# Fitting antibody loops to the helical surface of NagR

A protein surface that mixes hydrocarbon with amides and carboxylates poses a chemical problem. A binder must cover the nonpolar patches while giving each polar group either a hydrogen-bond partner or access to water. The target here, the GntR-type helix-turn-helix domain of the *Bacillus subtilis* transcriptional repressor NagR, presented such a surface to an antibody Fv. All structures and outcomes described here were model predictions, not experimental results.

Target sequence: IPIYYQIMEQLKTQIKNGELQPDMPLPSEREYAEQFGISRMTVRQALSNLVNEGLLYRLKGRGTFVSKP

Starting antibody: VH: QVQLQQSGPRLVRPSQTLSLTCAISGDSVTNFNAQWSWIRQSPSRGLEWLGRTRYKSKWVNDYAVSVKSRITVNPDTSRNQFTLQLNSVTPEDTALYYCARELQILSKGSKPYFDYWGQGTLVTVSS VL: QSALTQPASVSGSPGQSITISCTGTSSDIGGNDGVNWYQQHPDKAPKVLLYEVSRRPSGVSSRFSGSKSGNTASLTISGLQAEDQADYHCSSFTDKNTIVFGGGTKLTVL

Structure prediction before any mutation:
């Protein structure tokens, strides 16, 4: 199972369970890459996929945030 | 559902090595969003965190200063478990030992908490 | 001696509010928001009540609240109930990414 998919599933689980609340800021791509021990491109793929799914949103210059239901 | 099942001897002689195993079901020991810890509890000292292992592209360990010279926490990916080894035990190491999962919260700046615990193993180090 | 200081015991009557303190240093409680509280009933493993000072996991009653000022964190239990009688433990991350616990507080509900 690809690493980016595992990242997506963990984020989805924490959103579903309420650990990640709407409008909460997420770490930067660099911060997640360091935390997970993987490339920034892999993190970017996971976050971008969740933005496309509507579970996250981006604000230019501000970062990535958890969407409202 | 995540379950942590402990096993190991309950009586250890002074100067020997205390060894305990924590078997994981419902999660993987390589889960990058989790860290795997050992904690002990005694009436005189309360809860005491001993150490953890975590997988971040490689295995990384952190240990409490009080036991750092004597402790090893080892993952076993083939059996989906992790172990505690505490060398050169004395009667002061008598305690109720727990394994636990540290769940990492994925928001900015967050720190983990222990969301699942094993059933506990009372280990006696007899003098 | 535990790294974080808690009162050994506290008591309250049903319906009252009580507060349990947890005092550390700038290297732990004062230095980060990784302050957690655990409830432990007799012969049971601890169960998380609060993490990150004041956040509640799913399923934890809003009667439990937390705060921090300087090197001291506080757990407040409002609307005290008989089942709240238990031991309460605080923990904190250190600046070396290790974990320290308080000595525990026995709460008696009178």
């Amino acid at each position: 199972i690809p690493i980016y998919y595992q990242i997506m599933e963990q984020l989805k689980t924490q959103i579903k369970n309420g650990e990640l609340q709407p409008d909460m800021p997420l770490p930067s791509e660099r911060e997640y890459a360091e935390q997970f021990g993987i490339s920034r491109m892999t993190v970017r793929q996971a976050l971008s996929n969740l933005v496309n799914e509507g579970l996250l949103y981006r604000l230019k210059g501000r970062g990535t945030f958890v969407s409202k239901p | 559902q995540v379950q942590l099942q402990q096993s190991g001897p309950r009586l250890v002689r002074p100067s020997q090595t205390l060894s305990l195993t924590c078997a994981i079901s419902g999660d993987s020991v390589t889960n990058f969003n989790a860290q795997w810890s050992w904690i002990r509890q005694s009436p005189s000292r309360g809860l005491e965190w001993l150490g953890r292992t975590r997988y971040k592209s490689k295995w990384v360990n952190d240990y409490a200063v009080s036991v750092k010279s004597r402790i090893t926490v080892n993952p076993d990916t083939s059996r989906n478990q992790f172990t505690l080894q505490l060398n050169s035990v004395t009667p002061e190491d008598t305690a109720l030992y727990y394994c636990a999962r540290e769940l990492q919260i994925l928001s900015k700046g967050s720190k983990p908490y222990f969301d699942y615990w094993g059933q506990g193993t009372l280990v006696t180090v007899s003098s | 001696q535990s790294a974080l200081t808690q009162p050994a015991s506290v008591s309250g009557s049903p319906g009252q509010s009580i507060t349990i303190s947890c005092t550390g240093t700038s290297s732990d409680i004062g230095g980060n928001d990784g302050v957690n509280w655990y409830q432990q009933h007799p012969d049971k493993a601890p169960k998380v009540l609060l993490y990150e000072v004041s956040r509640r996991p799913s399923g934890v009653s809003s009667r439990f609240s937390g705060s921090k000022s300087g090197n001291t964190a506080s757990l407040t239990i409002s609307g005290l109930q008989a089942e709240d009688q238990a031991d309460y433990h605080c923990s904190s991350f250190t600046d070396k990414n290790t974990i320290v616990f308080g000595g525990g507080t026995k709460l008696t509900v009178l």

The prefixes H: and L: mark the antibody's heavy and light chains, and target residues have no prefix. Numbering runs sequentially along each chain rather than following an antibody convention. Each variant was compared with the parent sequence, meaning the best design up to that point.

## The tip of CDR-H3

The swap H:S107A removed the hydroxyl from a serine that rested against M24. The prediction was essentially unchanged, and the parent sequence was retained. Alanine only grazed L20, M24 and P27. Elsewhere, H:K108 formed a salt bridge with E31 and H:N31 lost its hydrogen bond to Q10, so small changes may have cancelled.

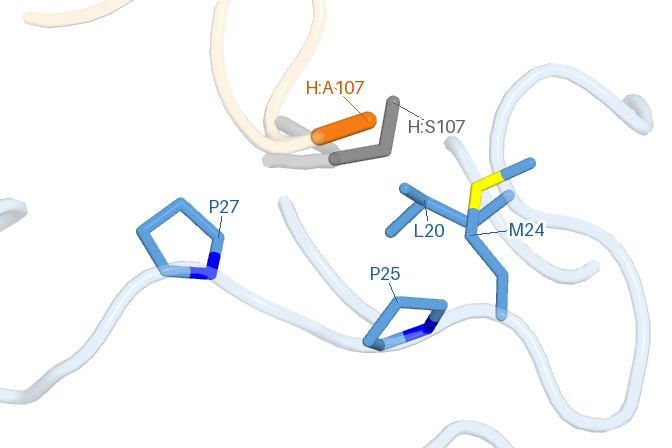
H:S107A is shown near L20, M24, P25 and P27, with the old side chain gray, the new one orange and target residues blue. The close-ups each come from a single predicted structure, whose polar contacts are dashed; some don't hold up in repeat predictions, and the text doesn't count them.

H:L106S replaced a leucine that lay against Q10, L11, Q14, L20, Y32 and F36, with its backbone hydrogen-bonded to Q14 and Y32. A large predicted loss followed. The antibody could no longer be placed reliably, probably because serine was too small and polar to fill the space between these residues.

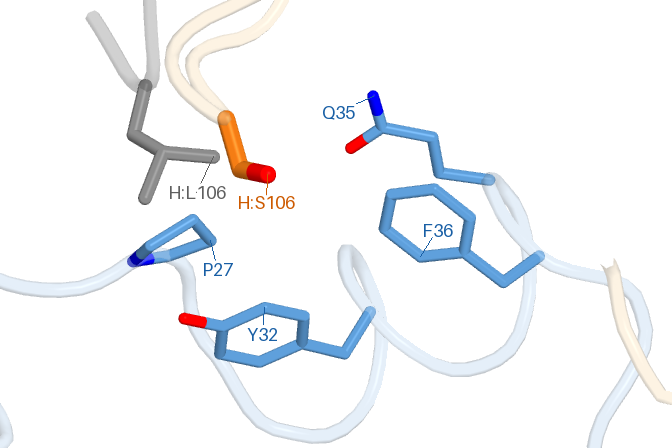
H:L106S is shown with P27, Y32, Q35 and F36, the old binder overlaid on the new pose.

In H:K108Y, an aromatic ring took the place of a lysine that touched P27. The predicted loss was large. No trustworthy arrangement emerged from which to read contacts, but the rigid ring may have fitted poorly where a flexible chain had lain.

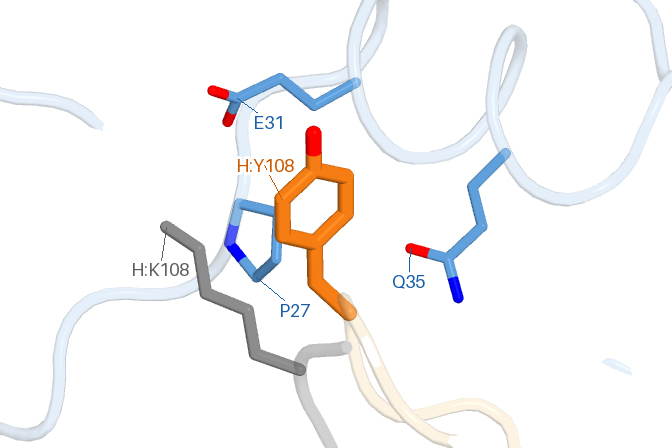
H:K108Y appears with P27, E31 and Q35, the old binder overlaid on the new pose.

## CDR-H2 and the margins of the interface

H:K56Y exchanged a lysine that leaned on Q35 and hydrogen-bonded to its backbone. This variant showed a predicted loss. Tyrosine touched Q35 and F36 without making that bond, and the bonds from H:N31 to Q10 and H:Y113 to E19 also disappeared. Exposed carbonyls at the end of a helix attract positive groups, which may explain the preference for lysine.

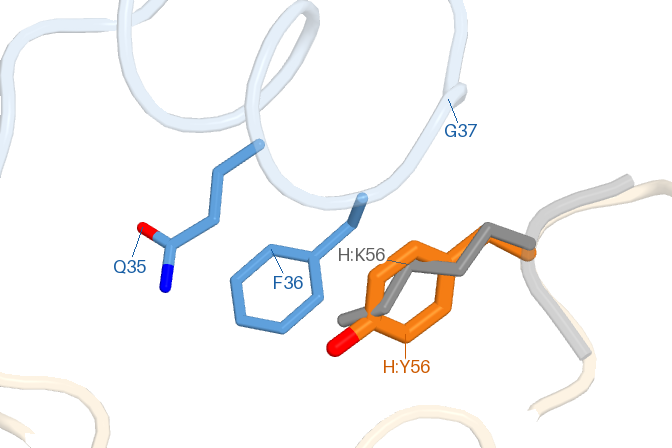
H:K56Y is shown beside Q35, F36 and G37.

The swap H:E102L altered a CDR-H3 glutamate that had no persistent contact with the target. It brought a slight predicted gain, and the variant became the parent sequence. Leucine made no lasting contact either, so the contacts did not explain the result. Removing a negative charge may have eased the approach to an acidic site or changed the loop's preferred shape.

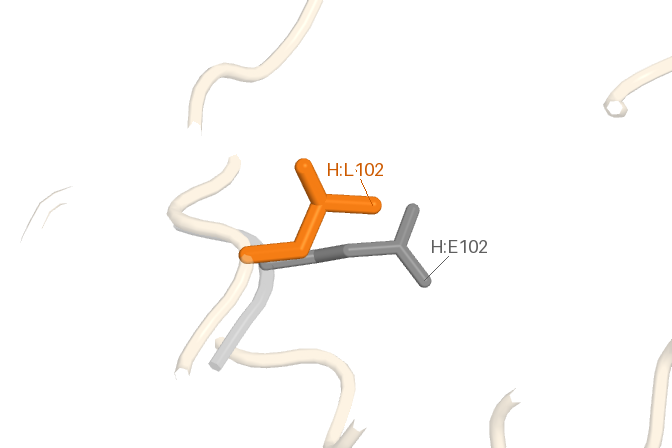
H:E102L is shown with no target residue close enough to draw.

In the new parent sequence, H:K56 still touched Q35 but bonded to the backbone of E34. Making the swap H:K56L led to a predicted loss. Leucine settled against F36, and the bond between H:Y113 and E19 was lost. Nonpolar contact apparently did not compensate for the missing amino group.

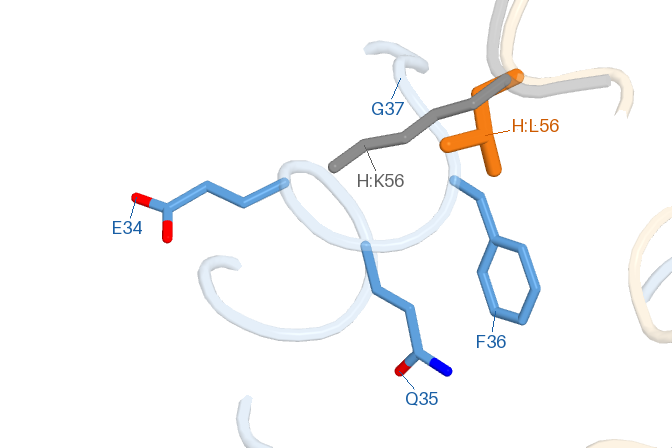
H:K56L appears alongside E34, Q35, F36 and G37.

L:G31A added a methyl group to a CDR-L1 glycine that did not consistently touch the target. The predicted effect was neutral, and the swap was set aside. Alanine also made no steady contact, and additions elsewhere, including L:Y51 against E19, seemed to matter little.

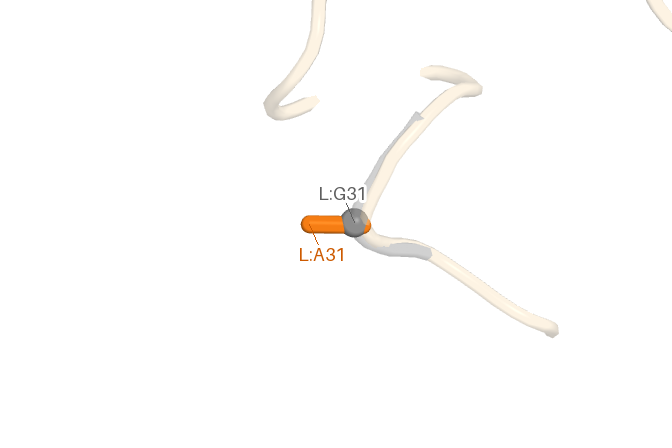
L:G31A is shown with no target residue near enough to include.

## Loop backbones and helix faces

H:K108V shortened a lysine that now lay along P25 and P27, with a main-chain hydrogen bond to the backbone of P25. The result was a large predicted loss, with the antibody's placement left uncertain. Since neither valine nor tyrosine served here, the position probably depended on lysine's flexibility, its positive charge near E31, or both.

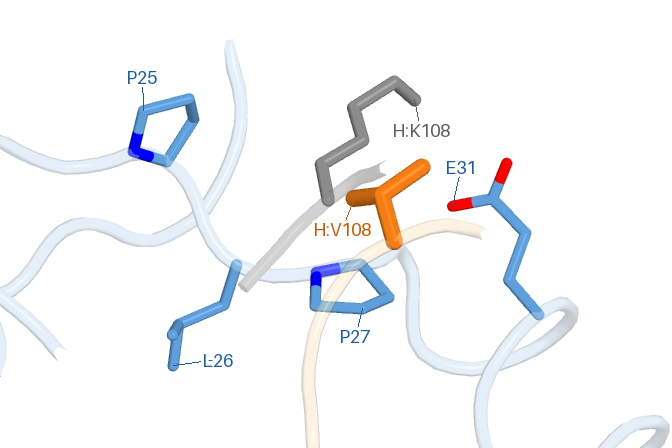
H:K108V is shown with P25, L26, P27 and E31.

In CDR-L2, L:R55K replaced an arginine that touched M24 and hydrogen-bonded to the backbones of G18 and E19. This gave a predicted loss. Lysine merely brushed M24 and made neither bond. Because the charge was conserved, the difference likely lay in arginine's reach and its broad array of hydrogen-bond donors.

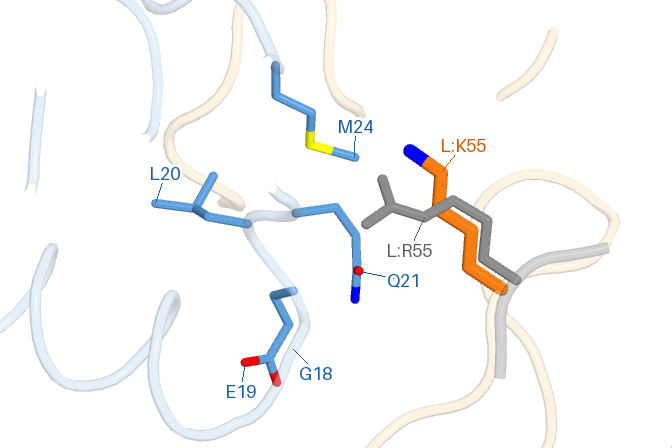
L:R55K appears with G18, E19, L20, Q21 and M24.

H:F32N put a small amide in place of the CDR-H1 ring that covered Q6, I7, Q10 and F36. The variant suffered a large predicted loss. Its binding geometry could not be modelled with confidence, suggesting that the ring, which spanned neighboring helices, had helped to locate the antibody.

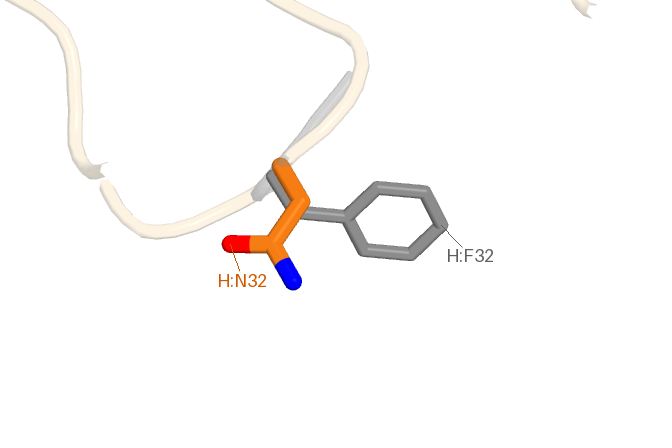
H:F32N is shown with the old binder overlaid on the new pose and no target residue close enough to draw.

With H:K56I, a β-branched side chain replaced the lysine that touched Q35 and bonded to the E34 backbone. Here the predicted loss was large. Isoleucine met F36 and G37, while H:N33 lost its hydrogen bond to Q10. Tyrosine, leucine and isoleucine had all given up the bond to the target backbone, a plausible common cause, and branching close to the main chain may have added a further cost.

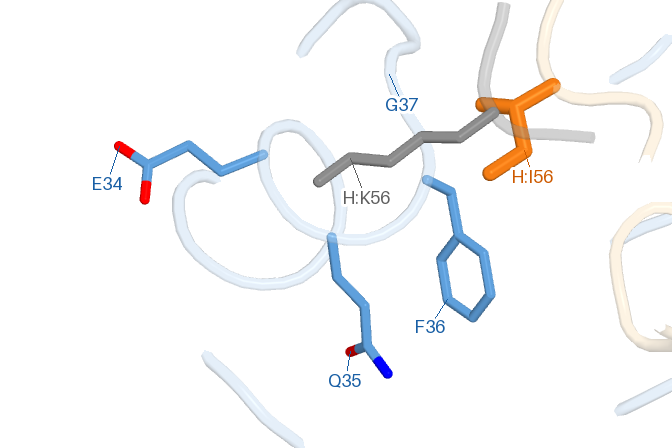
H:K56I is shown next to E34, Q35, F36 and G37.

## The surfaces around M24, Q10 and F36

H:S107A was tried again, now in the parent sequence carrying H:E102L, where the serine only skimmed L20, M24, P25, L26 and P27. A slight predicted gain resulted, and the swap was carried forward. Alanine made similarly faint contacts with L20, M24, P25 and P27, offering no clear explanation. A methyl group may have suited these nonpolar neighbors, although the earlier neutral result suggested that any benefit was marginal or depended on context.

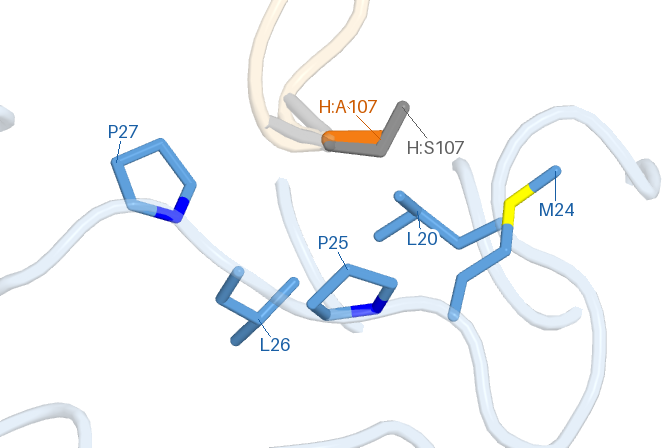
H:S107A appears among L20, M24, P25, L26 and P27.

H:N31L changed a CDR-H1 asparagine that by then scarcely reached Q10. The swap produced a large predicted gain and joined the parent sequence. Leucine pressed against Q10, H:F32 reached I38, H:N33 met F36, and H:S57 traded its packing against G37 for a hydrogen bond to that residue's backbone. Contacts from H:K108 to P25 and L:R55 to M24 were lost. Glutamine has methylene groups beneath its amide, and leucine may have exploited that nonpolar surface while seating the neighboring residues more closely.

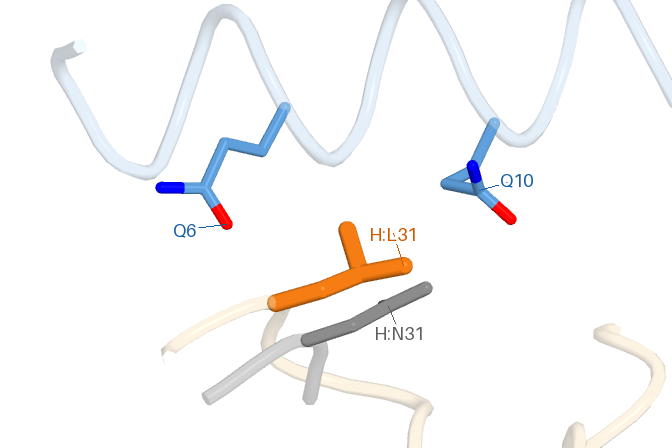
H:N31L is shown with Q6 and Q10.

In H:Q104M, methionine replaced a CDR-H3 glutamine that touched F36 and bonded through its own backbone to Q14. Neither gain nor loss was predicted, so glutamine stayed. Methionine preserved both interactions, as might be expected when neither required the side-chain amide.

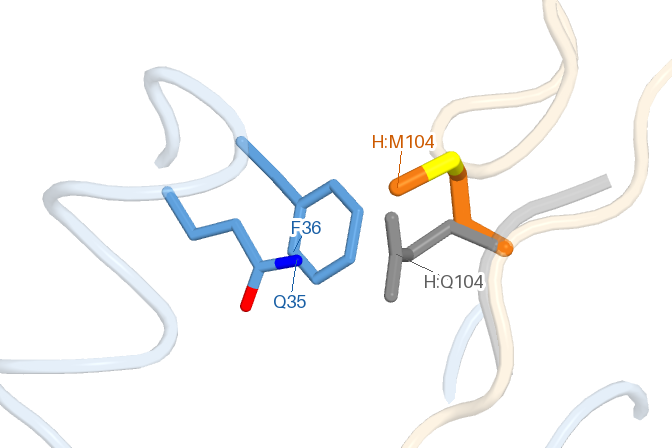
H:Q104M appears beside Q35 and F36.

H:F32S removed the ring that now contacted Q6, I7, Q10, F36 and I38. The outcome was a large predicted loss. Serine touched F36 and bonded through its backbone to Q6, but the ring's other contacts vanished, as did the bond from H:S57 to G37. Together with the asparagine variant, this suggested that a small polar residue could not replace broad hydrophobic coverage.

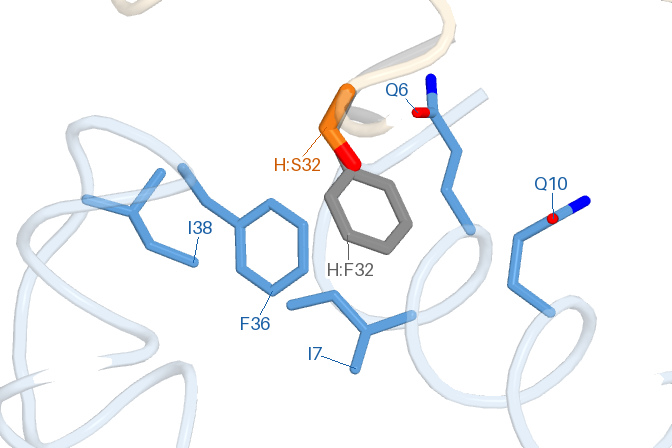
H:F32S is shown with Q6, I7, Q10, F36 and I38.

The swap H:N33D turned an amide into a carboxylate, at a residue that hydrogen-bonded to Q10 and lay against Q10 and F36. A large loss was predicted. Aspartate kept those contacts and even added a bond to Q14, but H:F32 lost touch with Q6 and I38, and H:S57 lost its bond to G37. The cost of stripping water from a charged group may have outweighed the added hydrogen bond.

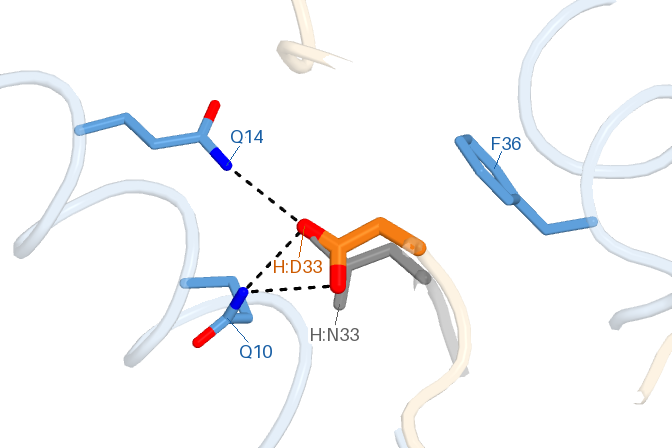
H:N33D appears with Q10, Q14 and F36.

## The interface as a whole

The best design carried H:N31L/H:E102L/H:S107A. It showed a large predicted gain over the starting antibody, and its interface was modelled with confidence.

Final antibody: VH: QVQLQQSGPRLVRPSQTLSLTCAISGDSVTLFNAQWSWIRQSPSRGLEWLGRTRYKSKWVNDYAVSVKSRITVNPDTSRNQFTLQLNSVTPEDTALYYCARLLQILAKGSKPYFDYWGQGTLVTVSS VL: QSALTQPASVSGSPGQSITISCTGTSSDIGGNDGVNWYQQHPDKAPKVLLYEVSRRPSGVSSRFSGSKSGNTASLTISGLQAEDQADYHCSSFTDKNTIVFGGGTKLTVL

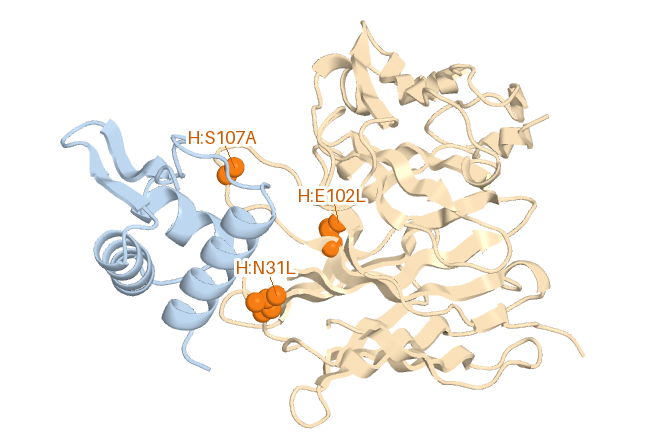
The whole final complex is shown with the target pale blue, the binder pale orange and the side chains that differ from the start as orange spheres.

The predictions favored a hydrophobic center, with H:F32 and H:L106 supplying large nonpolar side chains around Q10 and F36, and leucine at H:31 extending the coverage of Q10. Beside them, H:33 did much better as a neutral amide than as an acid. Leucine at H:102 and alanine at H:107 were mild preferences, while H:104 accepted glutamine or methionine.

Around that center, the predictions favored long basic side chains: H:K56 reaching the backbone of E34 and Q35, H:K108 lying on P27 and pairing with E31, and L:R55 bonding to the backbone of E19. The swaps to avoid were small polar residues at H:32 or H:106, a negative charge at H:33, aromatic or branched nonpolar replacements for either lysine, and lysine in place of the arginine at L:55.